Designing a helical minibinder against CheD

This site on CheD, a probable chemoreceptor glutamine deamidase from Desulfitobacterium hafniense, poses a mixed chemical problem. Much of it is loop, with methionine and phenylalanine side chains lying among backbone amides and carbonyls, and it includes basic residues too. A binder has to cover the greasy surface while compensating any polar group it takes out of water.

The target sequence is: MSNVISVGMADLKTTKAPNILMTAGLGSCIGICVHDPIQKVGGMAHIMLPTAGSAPGGNPAKYADTAMDLLVTEILRLGASKSRLRAKMAGGAQMFSFPGKPPVLKIGDRNAEQVIVELKRLGIPLLVSDVGGSFGRTIHFDVGTGDLKVRTINHGEKVI

The starting binder, 64 residues long, is: FSEEVLKFLLQVEEEEVEDVAKNIVHEYMLSQGSTFESEEDDKKFDELFEKLIKEYEEYRKANQ

In silico complex, binder last:
């Protein structure tokens, strides 16, 4: 029997097959999913910002750069081989344009770009992504199969 | 928070509302120039999140 493990904003979790990792409410945030398809272990991080910058204390799962290091470390602790790790991601949307400050910088795009940078640094192939747009996403990641189910709020779902 | 935001939250599965609301507050604060480099920003995030949830609950009751 598989369990669905929820990953909240600025959080990360790791698990083994047959468990499913899920996160909801991906607007500008990214759900980054990584697994070892042979050992059938993996994890998910729900990151908010691209880099920790000058604020290195606090929660490493909040930032793409620090979250990726922690996520990989934890997956390896479950017995994964780094050379077998594969990644998928979703999110990076802009759900609303709030009045006041014009959106010169799309943080969702920056988040996705930073995850790509970190995956290249770590030598982990990014197999597929579902990023951008204007709809929020809820995702379920099966760490055993590597399937990433992406449901847009009110607009159906797909497996990637 | 605007009626557009509150109507959007009504379409969200109830168990997902808090996560979606957090992302909305995050987007809002970034649009206002927040960098999330200080505890002040973190406290503001929490305050806005609680405010949005309260407004959502009031809006939901008024529309049910």
């Amino acid at each position: 029997m598989s369990n669905v493990i929820s990953v909240g904003m600025a959080d990360l979790k790791t698990t083994k097959a047959p468990n499913i990792l899920m996160t909801a409410g991906l607007g500008s945030c990214i759900g980054i999913c990584v697994h070892d398809p042979i050992q059938k272990v993996g994890g998910m991080a729900h990151i908010m910002l691209p880099t920790a910058g000058s604020a290195p204390g606090g929660n490493p799962a909040k930032y793409a750069d620090t979250a990726m290091d922690l996520l990989v470390t934890e997956i390896l602790r479950l017995g994964a081989s780094k050379s077998r790790l594969r990644a998928k991601m979703a999110g990076g949307a802009q759900m609303f344009s709030f009045p006041g400050k014009p959106p010169v910088l799309k943080i969702g795009d920056r988040n996705a770009e930073q995850v790509i940078v970190e995956l290249k640094r770590l030598g982990i192939p990014l197999l597929v992504s579902d990023v951008g747009g204007s709809f929020g996403r809820t995702i379920h990641f099966d760490v055993g199969t590597g399937d990433l189910k992406v449901r847009t709020i009110n607009h159906g779902e797909k497996v990637i | 928070f605007s009626e557009e935001v509150l109507k959007f939250l009504l379409q969200v599965e109830e168990e997902e509302v808090e996560d979606v609301a957090k992302n909305i507050v995050h987007e809002y604060m970034l649009s206002q120039g927040s960098t999330f480099e200080s505890e002040e920003d973190d406290k503001k995030f929490d305050e806005l999140f609680e405010k949005l949830i309260k407004e959502y609950e009031e809006y939901r009751k008024a529309n049910q």

All structures and binding effects described here are computed predictions rather than measurements.

At the outset, binder helix 1 lays E4, V5 and F8 against target F96. Helix 2 runs across the site, with E16 paired to target R151, N23 against target G25 and G27, and E27 hydrogen bonded to loop backbone. Helix 3 adds a salt bridge from D42 to target K62. Each step makes substitutions in the current lead, initially this starting binder.

Step 1 combines N23Y, I24L and F45W, and predicted binding is worse than that of the current lead. In helix 2, N23 hydrogen bonds to the backbone of target G25 and I24 rests on target F96, while F45 in helix 3 covers target M9. The variant cannot be placed reliably on the target. Crowding by the larger rings is plausible, but there are no new contacts to show it.

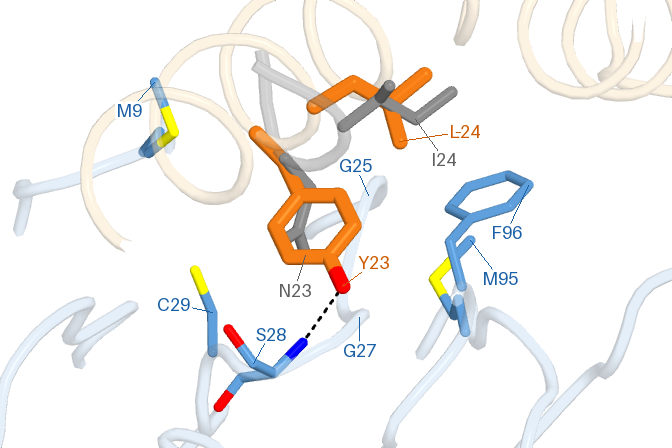
N23Y and I24L near target M9, G25 and F96, with old side chains in gray, new ones in orange and target residues in blue. These views use one predicted model apiece and draw its polar contacts as dashes; a bond that most other predictions lack is treated as absent in the text.

Step 2 makes F8Y and E27Q, with a slightly favorable predicted effect on binding. Y8 keeps the ring's packing against target M95, F96 and I153 and adds a hydrogen bond to the G136 backbone, presumably through its hydroxyl. E27 bonded to the backbone of target S28, M95 and F96, whereas Q27 bonds to that of A93 and M95. Their contributions cannot be separated, and both carry forward.

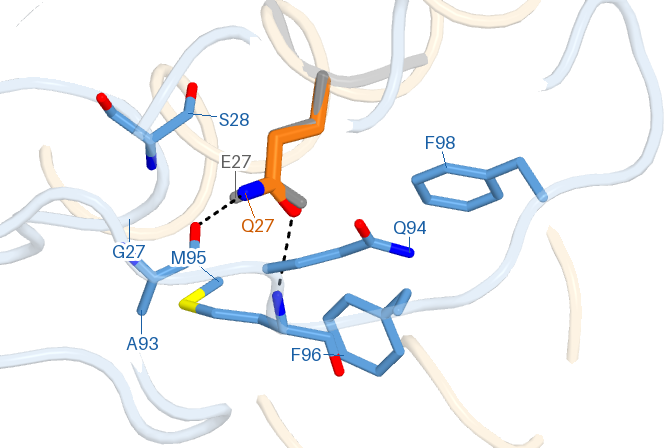
E27Q beside target S28, A93, M95 and F96.

In step 3, the sequence containing Q11I, K22Y and I24L is predicted to bind far more loosely. Binder Q11, in helix 1, lay against target I153, with K22 on target M9 and I24 on target M95 and F96. Those hydrophobic partners might seem to invite greasier side chains, but no dependable complex emerges, so the cause stays open and the lead stands.

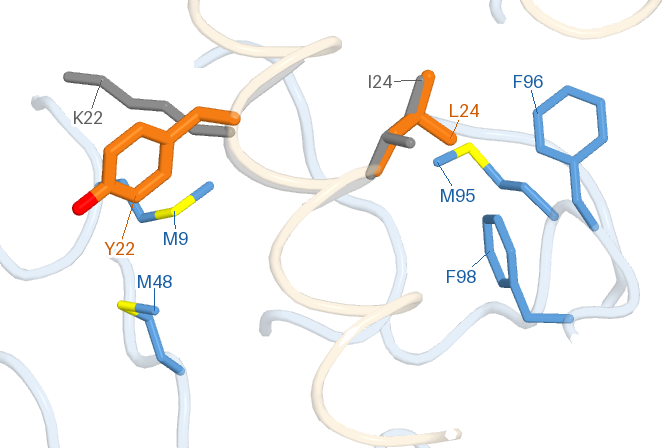
I24L and K22Y with target M9, M95 and F96.

Step 4 brings E16F, N23Y and Q27V, and modelled binding is far worse than the current lead's. All three replace hydrogen-bonding residues of helix 2: E16 engaged target T138 and R151, N23 the backbone of target G25 and G27, and Q27 that of target A93 and M95. Again the binder finds no convincing placement, perhaps because these polar groups help set the helix in register.

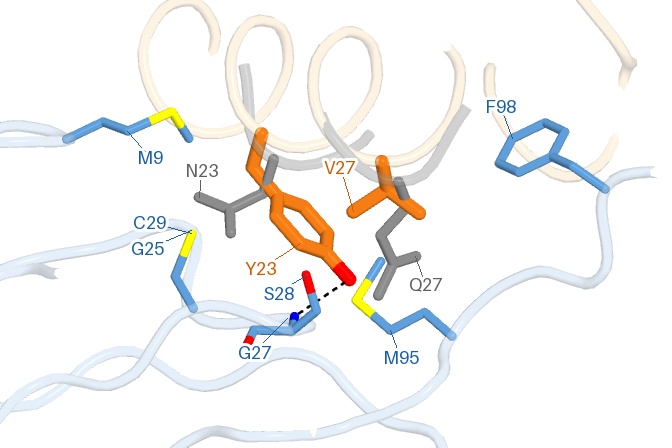
N23Y and Q27V among target G25, G27, S28 and M95.

For step 5, N23Q, Q27E and E37Q, the computed effect on binding is favorable. The longer Q23 exchanges asparagine's backbone hydrogen bonds for one to target S28 and extends its packing to target C29 and M95. E27 recovers the backbone of target S28 and F96, while binder loop residue 37 only grazes the target before and after. The set becomes the current lead, although binder V20 loses its packing on target G25.

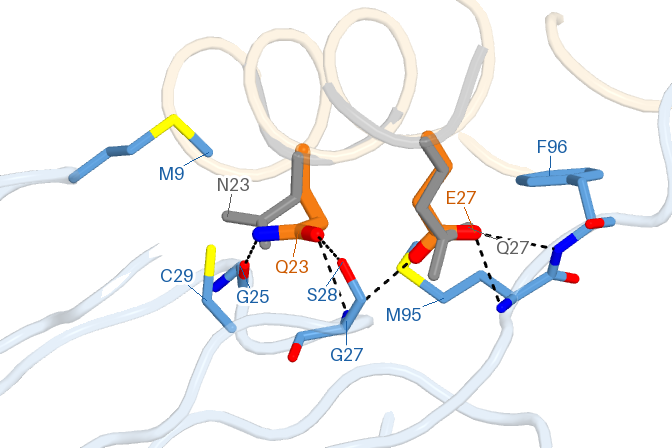
N23Q and Q27E with target S28, C29, M95 and F96.

The step 6 sequence, with Q23G, E27Q and F36L, is expected to bind more tightly. Glycine gives up nearly all of Q23's contacts, but its neighbors gain: binder V20 meets target G25 again, and binder H26 meets target M9 and S28. Removing the side chain may let the helix settle closer. Q27 hydrogen bonds to target S28 and the A93 and M95 backbone, and where F36 made only glancing contact, the L36 backbone bonds to target K62. All three are kept and share the credit.

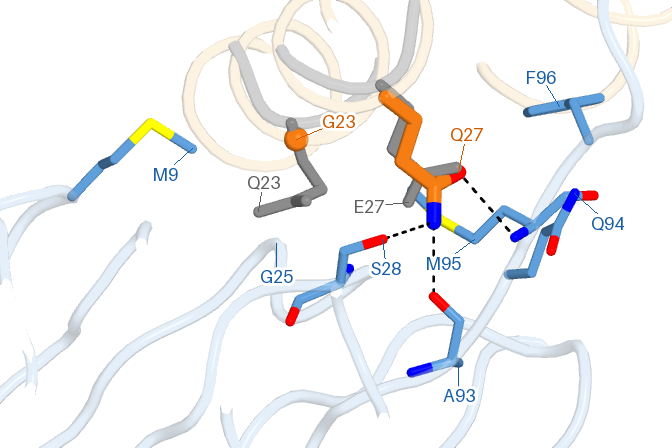
E27Q and Q23G near target G25, S28, A93 and M95.

After E15S and D19A in step 7, predicted binding is slightly better than the current lead's. Binder position 15 has no persistent target contact either way, and A19 sits on target A24 just as aspartate did. Alanine favors a helix and avoids putting a charge against a methyl group, which could account for a small gain. Both substitutions stay.

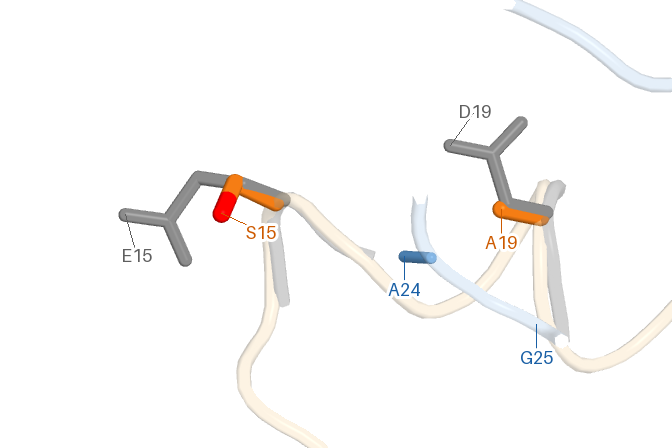
D19A and E15S with target A24 and G25.

Step 8 introduces V5W, H26L and T35M, and the predicted effect is unfavorable. W5 extends from target F96 to F98, and loop residue 35 still only brushes target L49. L26 keeps histidine's packing on target M9 and M48 but loses S28, C29 and the hydrogen bond to the M48 backbone, and binder Q27 loses its bond to target M95. The missing polar contacts may outweigh the added aromatic surface.

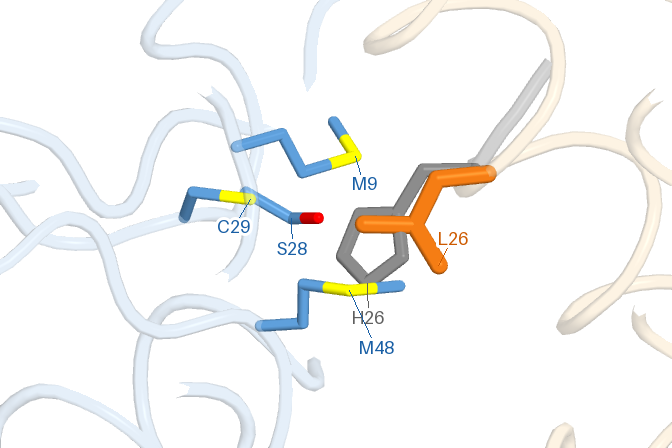
H26L beside target M9, S28, C29 and M48.

With E16F and A19I, the step 9 sequence is modelled as binding far more loosely. F16 still covers target A24 and T138 and adds M22, but it cannot supply glutamate's hydrogen bond to T138 or salt bridge to R151. I19 spreads from target A24 onto G8 and H46. Binder E13 picks up target R151, yet Y8 loses its bond to target G136, and Q11 and V12 leave target I153. New packing seems a poor exchange for the polar anchor and these nearby contacts.

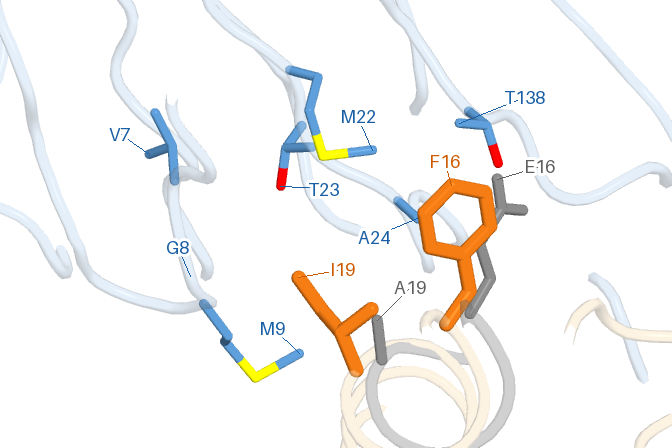
E16F and A19I against target G8, M22, A24 and T138.

Step 10 makes Q11V, E16W and I24F, and computed binding falls far below that of the current lead. Q11 touched target I153 and I24 touched target F96, but the new complex is too uncertain to read. Like the earlier aromatic replacements of binder E16, this removes a carboxylate from target T138 and R151, a likely common cause, though never tested alone.

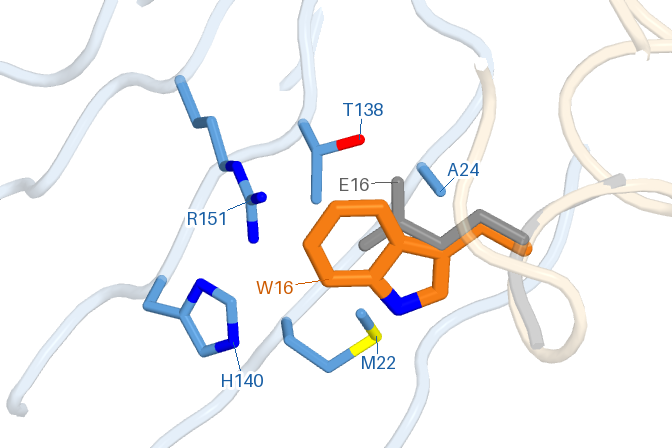
E16W near target A24, T138 and R151.

In step 11, H26I, S31Y and Q37D together have an unfavorable predicted effect. S31 in helix 2 simply leaned on target F98, whereas Y31 hydrogen bonds to target Q94, F96 and K101 and packs widely along that loop. However, I26 loses target S28, C29 and the M48 backbone bond, as leucine did. D37 gives up glutamine's bond to the target A52 backbone, and the salt bridge from binder D42 to target K62 disappears. The tyrosine's gains apparently cannot cover these losses.

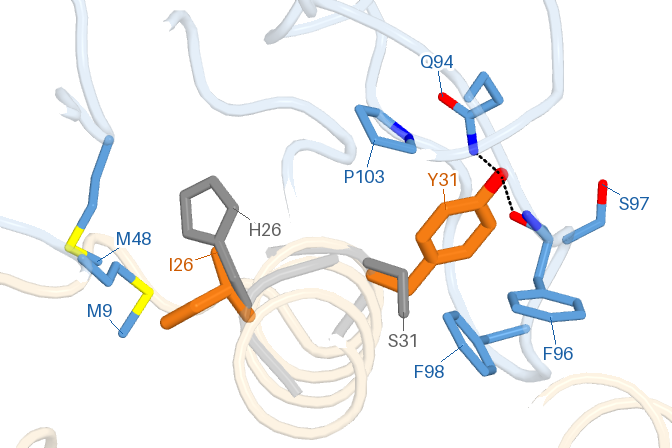
S31Y and H26I with target M48, Q94, F96 and F98.

The step 12 sequence differs only by Q27E and is predicted to bind more tightly. Q27 was hydrogen bonded to the backbone of target M95. E27 bonds to the backbone of target S28, M95 and F96, and to the S28 side chain as well. A carboxylate accepts hydrogen bonds at both oxygens, which probably suits this cluster of donors. Glutamate carries forward, and its isolated benefit suggests that steps 2 and 6 may have owed their gains to the accompanying substitutions.

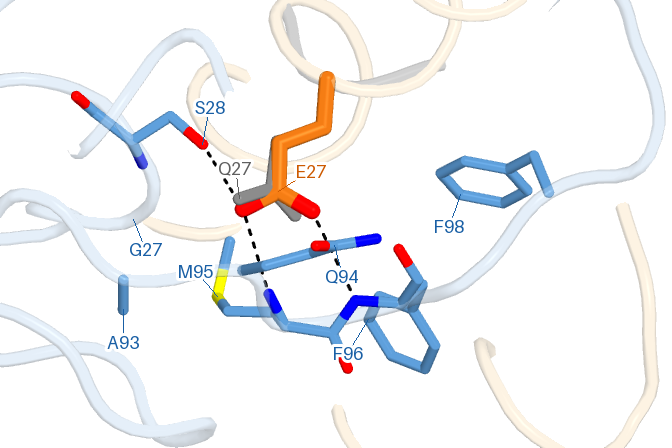
Q27E among target S28, Q94, M95 and F96.

Step 13 makes A19D and L36F, and expected binding is far worse than the current lead's. D19 still contacts target A24, and F36 keeps the backbone bond to target K62 while adding packing on M48 and L49. The losses lie elsewhere: binder H26 leaves target S28 and C29, and E27 loses the S28 side chain. Restoring these starting residues may shift helix 2, though the contacts hardly explain so large a drop.

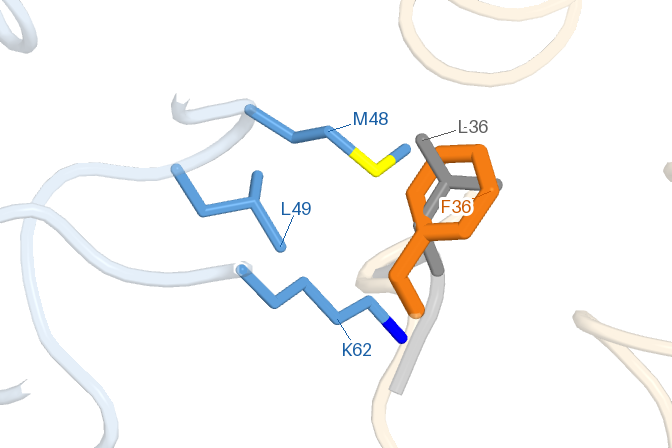
L36F beside target M48, L49 and K62.

Step 14 combines E4D, Y8L and I24M, with a strongly unfavorable modelled effect. M24 stays on target F96, as isoleucine did, but neither D4 nor L8 holds a lasting contact. That removes E4's packing on target F96 and the tyrosine's hold on target M95, F96, I153 and G136. Binder V5 also leaves target F96 and F98, so the smaller side chains appear to release much of helix 1.

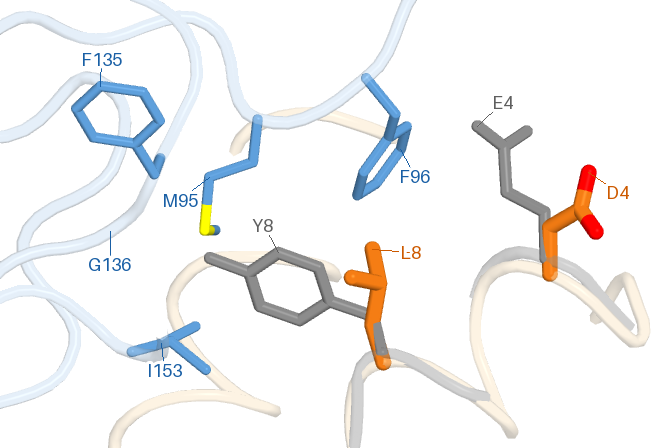
Y8L and E4D with target M95, F96, G136 and I153.

In step 15, the sequence carrying E13W and V20H is predicted to bind about as tightly as the current lead. In the binder's first loop, W13 replaces a salt bridge to target R151 with packing on the same arginine. H20 rests on target G25, which valine only skimmed, while binder S31 loses its backbone bond to target K101. The exchanges may roughly cancel, and neither substitution is kept.

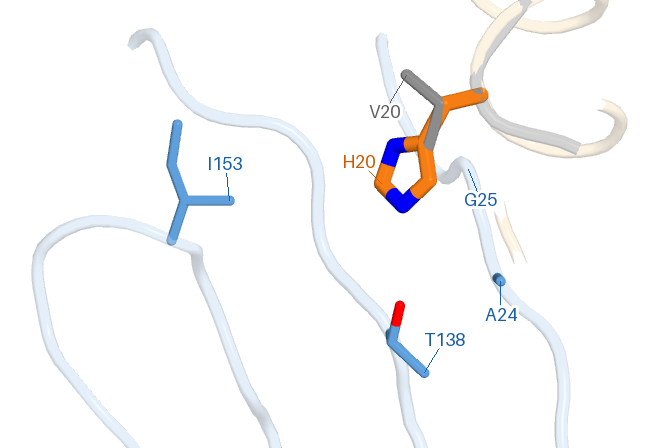
V20H near target A24, G25 and T138.

After E4L, I24F and L36D in step 16, predicted binding is far worse than the current lead's. Locally, little looks amiss: L4 retains target F96, F24 extends from F96 to M95, and D36 adds a salt bridge to target K62. But binder Y8 loses target F96, V5 loses target F98, and H26 loses target S28. The larger F24 might disturb how helix 1 shares this patch, although the three substitutions cannot be disentangled.

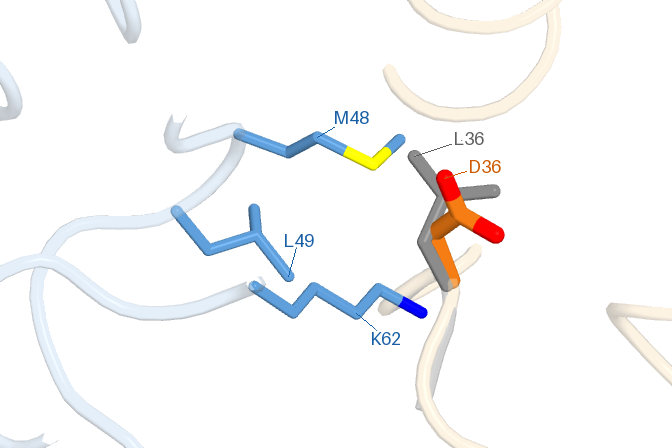
L36D with target M48, L49 and K62.

Step 17 is Q32W alone, and its computed effect is about neutral. At the end of helix 2, tryptophan preserves the hydrogen bond to the target P99 backbone and adds packing on the proline. Extra surface at this edge seems to be worth little, and Q32 stays.

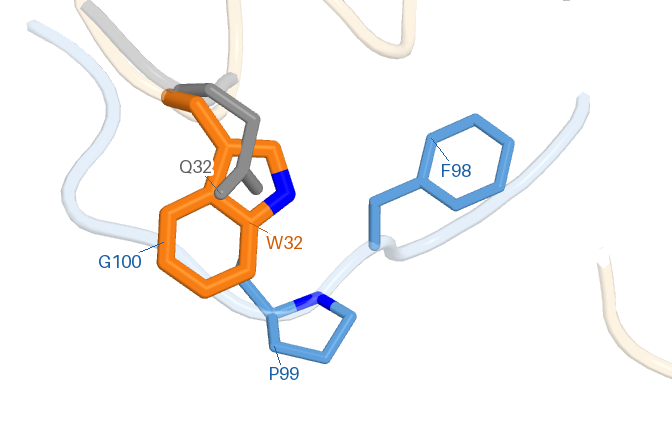
Q32W beside target F98, P99 and G100.

The step 18 sequence, with E13R and G23D, is expected to bind far more loosely. R13 turns the salt bridge with target R151 into a close approach of like charges. D23 fills the space glycine left, packing on target G25, G27 and M95 and bonding to the G27 backbone, while binder E27 loses target Q94 and the S28 side chain. Either the repulsion or a second carboxylate crowding E27 could be responsible, and the lead is unchanged.

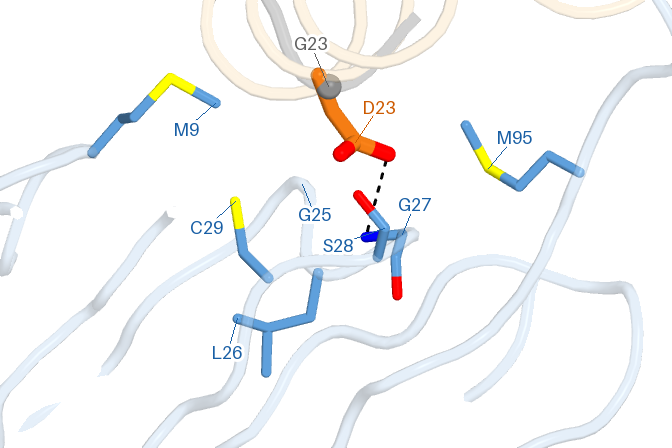
G23D among target G25, G27, S28 and M95.

The best design overall is the one made in step 12: FSEEVLKYLLQVEESEVEAVAKGIVHEYMLSQGSTLQSEEDDKKFDELFEKLIKEYEEYRKANQ

It differs from the start by F8Y, E15S, D19A, N23G, F36L and E37Q, with position 27 back at its original glutamate. Its predicted binding is far better than the starting binder's, and its interface is modelled with confidence.

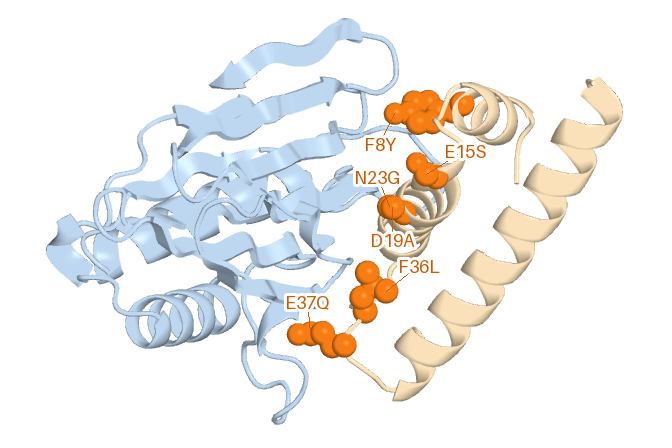
The whole final complex, with the target in pale blue, the binder in pale orange and side chains that differ from the start as orange spheres.

The predictions favor a binder with well-placed polar anchors along helix 2. The clearest evidence is for glutamate at position 27, facing target S28 and the M95 and F96 backbone. Combined substitutions also support glutamate at 16 for target T138 and R151, and histidine at 26 for the target M48 backbone. Between these anchors, the best design stays small, with alanine at 19 and glycine at 23. Around target F96, the favored set is binder E4, V5, I24 and an aromatic residue at 8, where tyrosine also reaches target G136. Binder L36, Q37 and D42 hold the flank around target A52, K62 and Y63.

The same predictions argue against hydrophobic replacements for the polar anchors, tyrosine or aspartate at 23, replacing I24, and a positive charge beside target R151, though each was tried only alongside other substitutions. Tryptophan is tolerated at 32, and at 13 together with H20, without a clear gain. Added packing is a poor trade in these models when it comes at the expense of hydrogen bonds to the target's loops.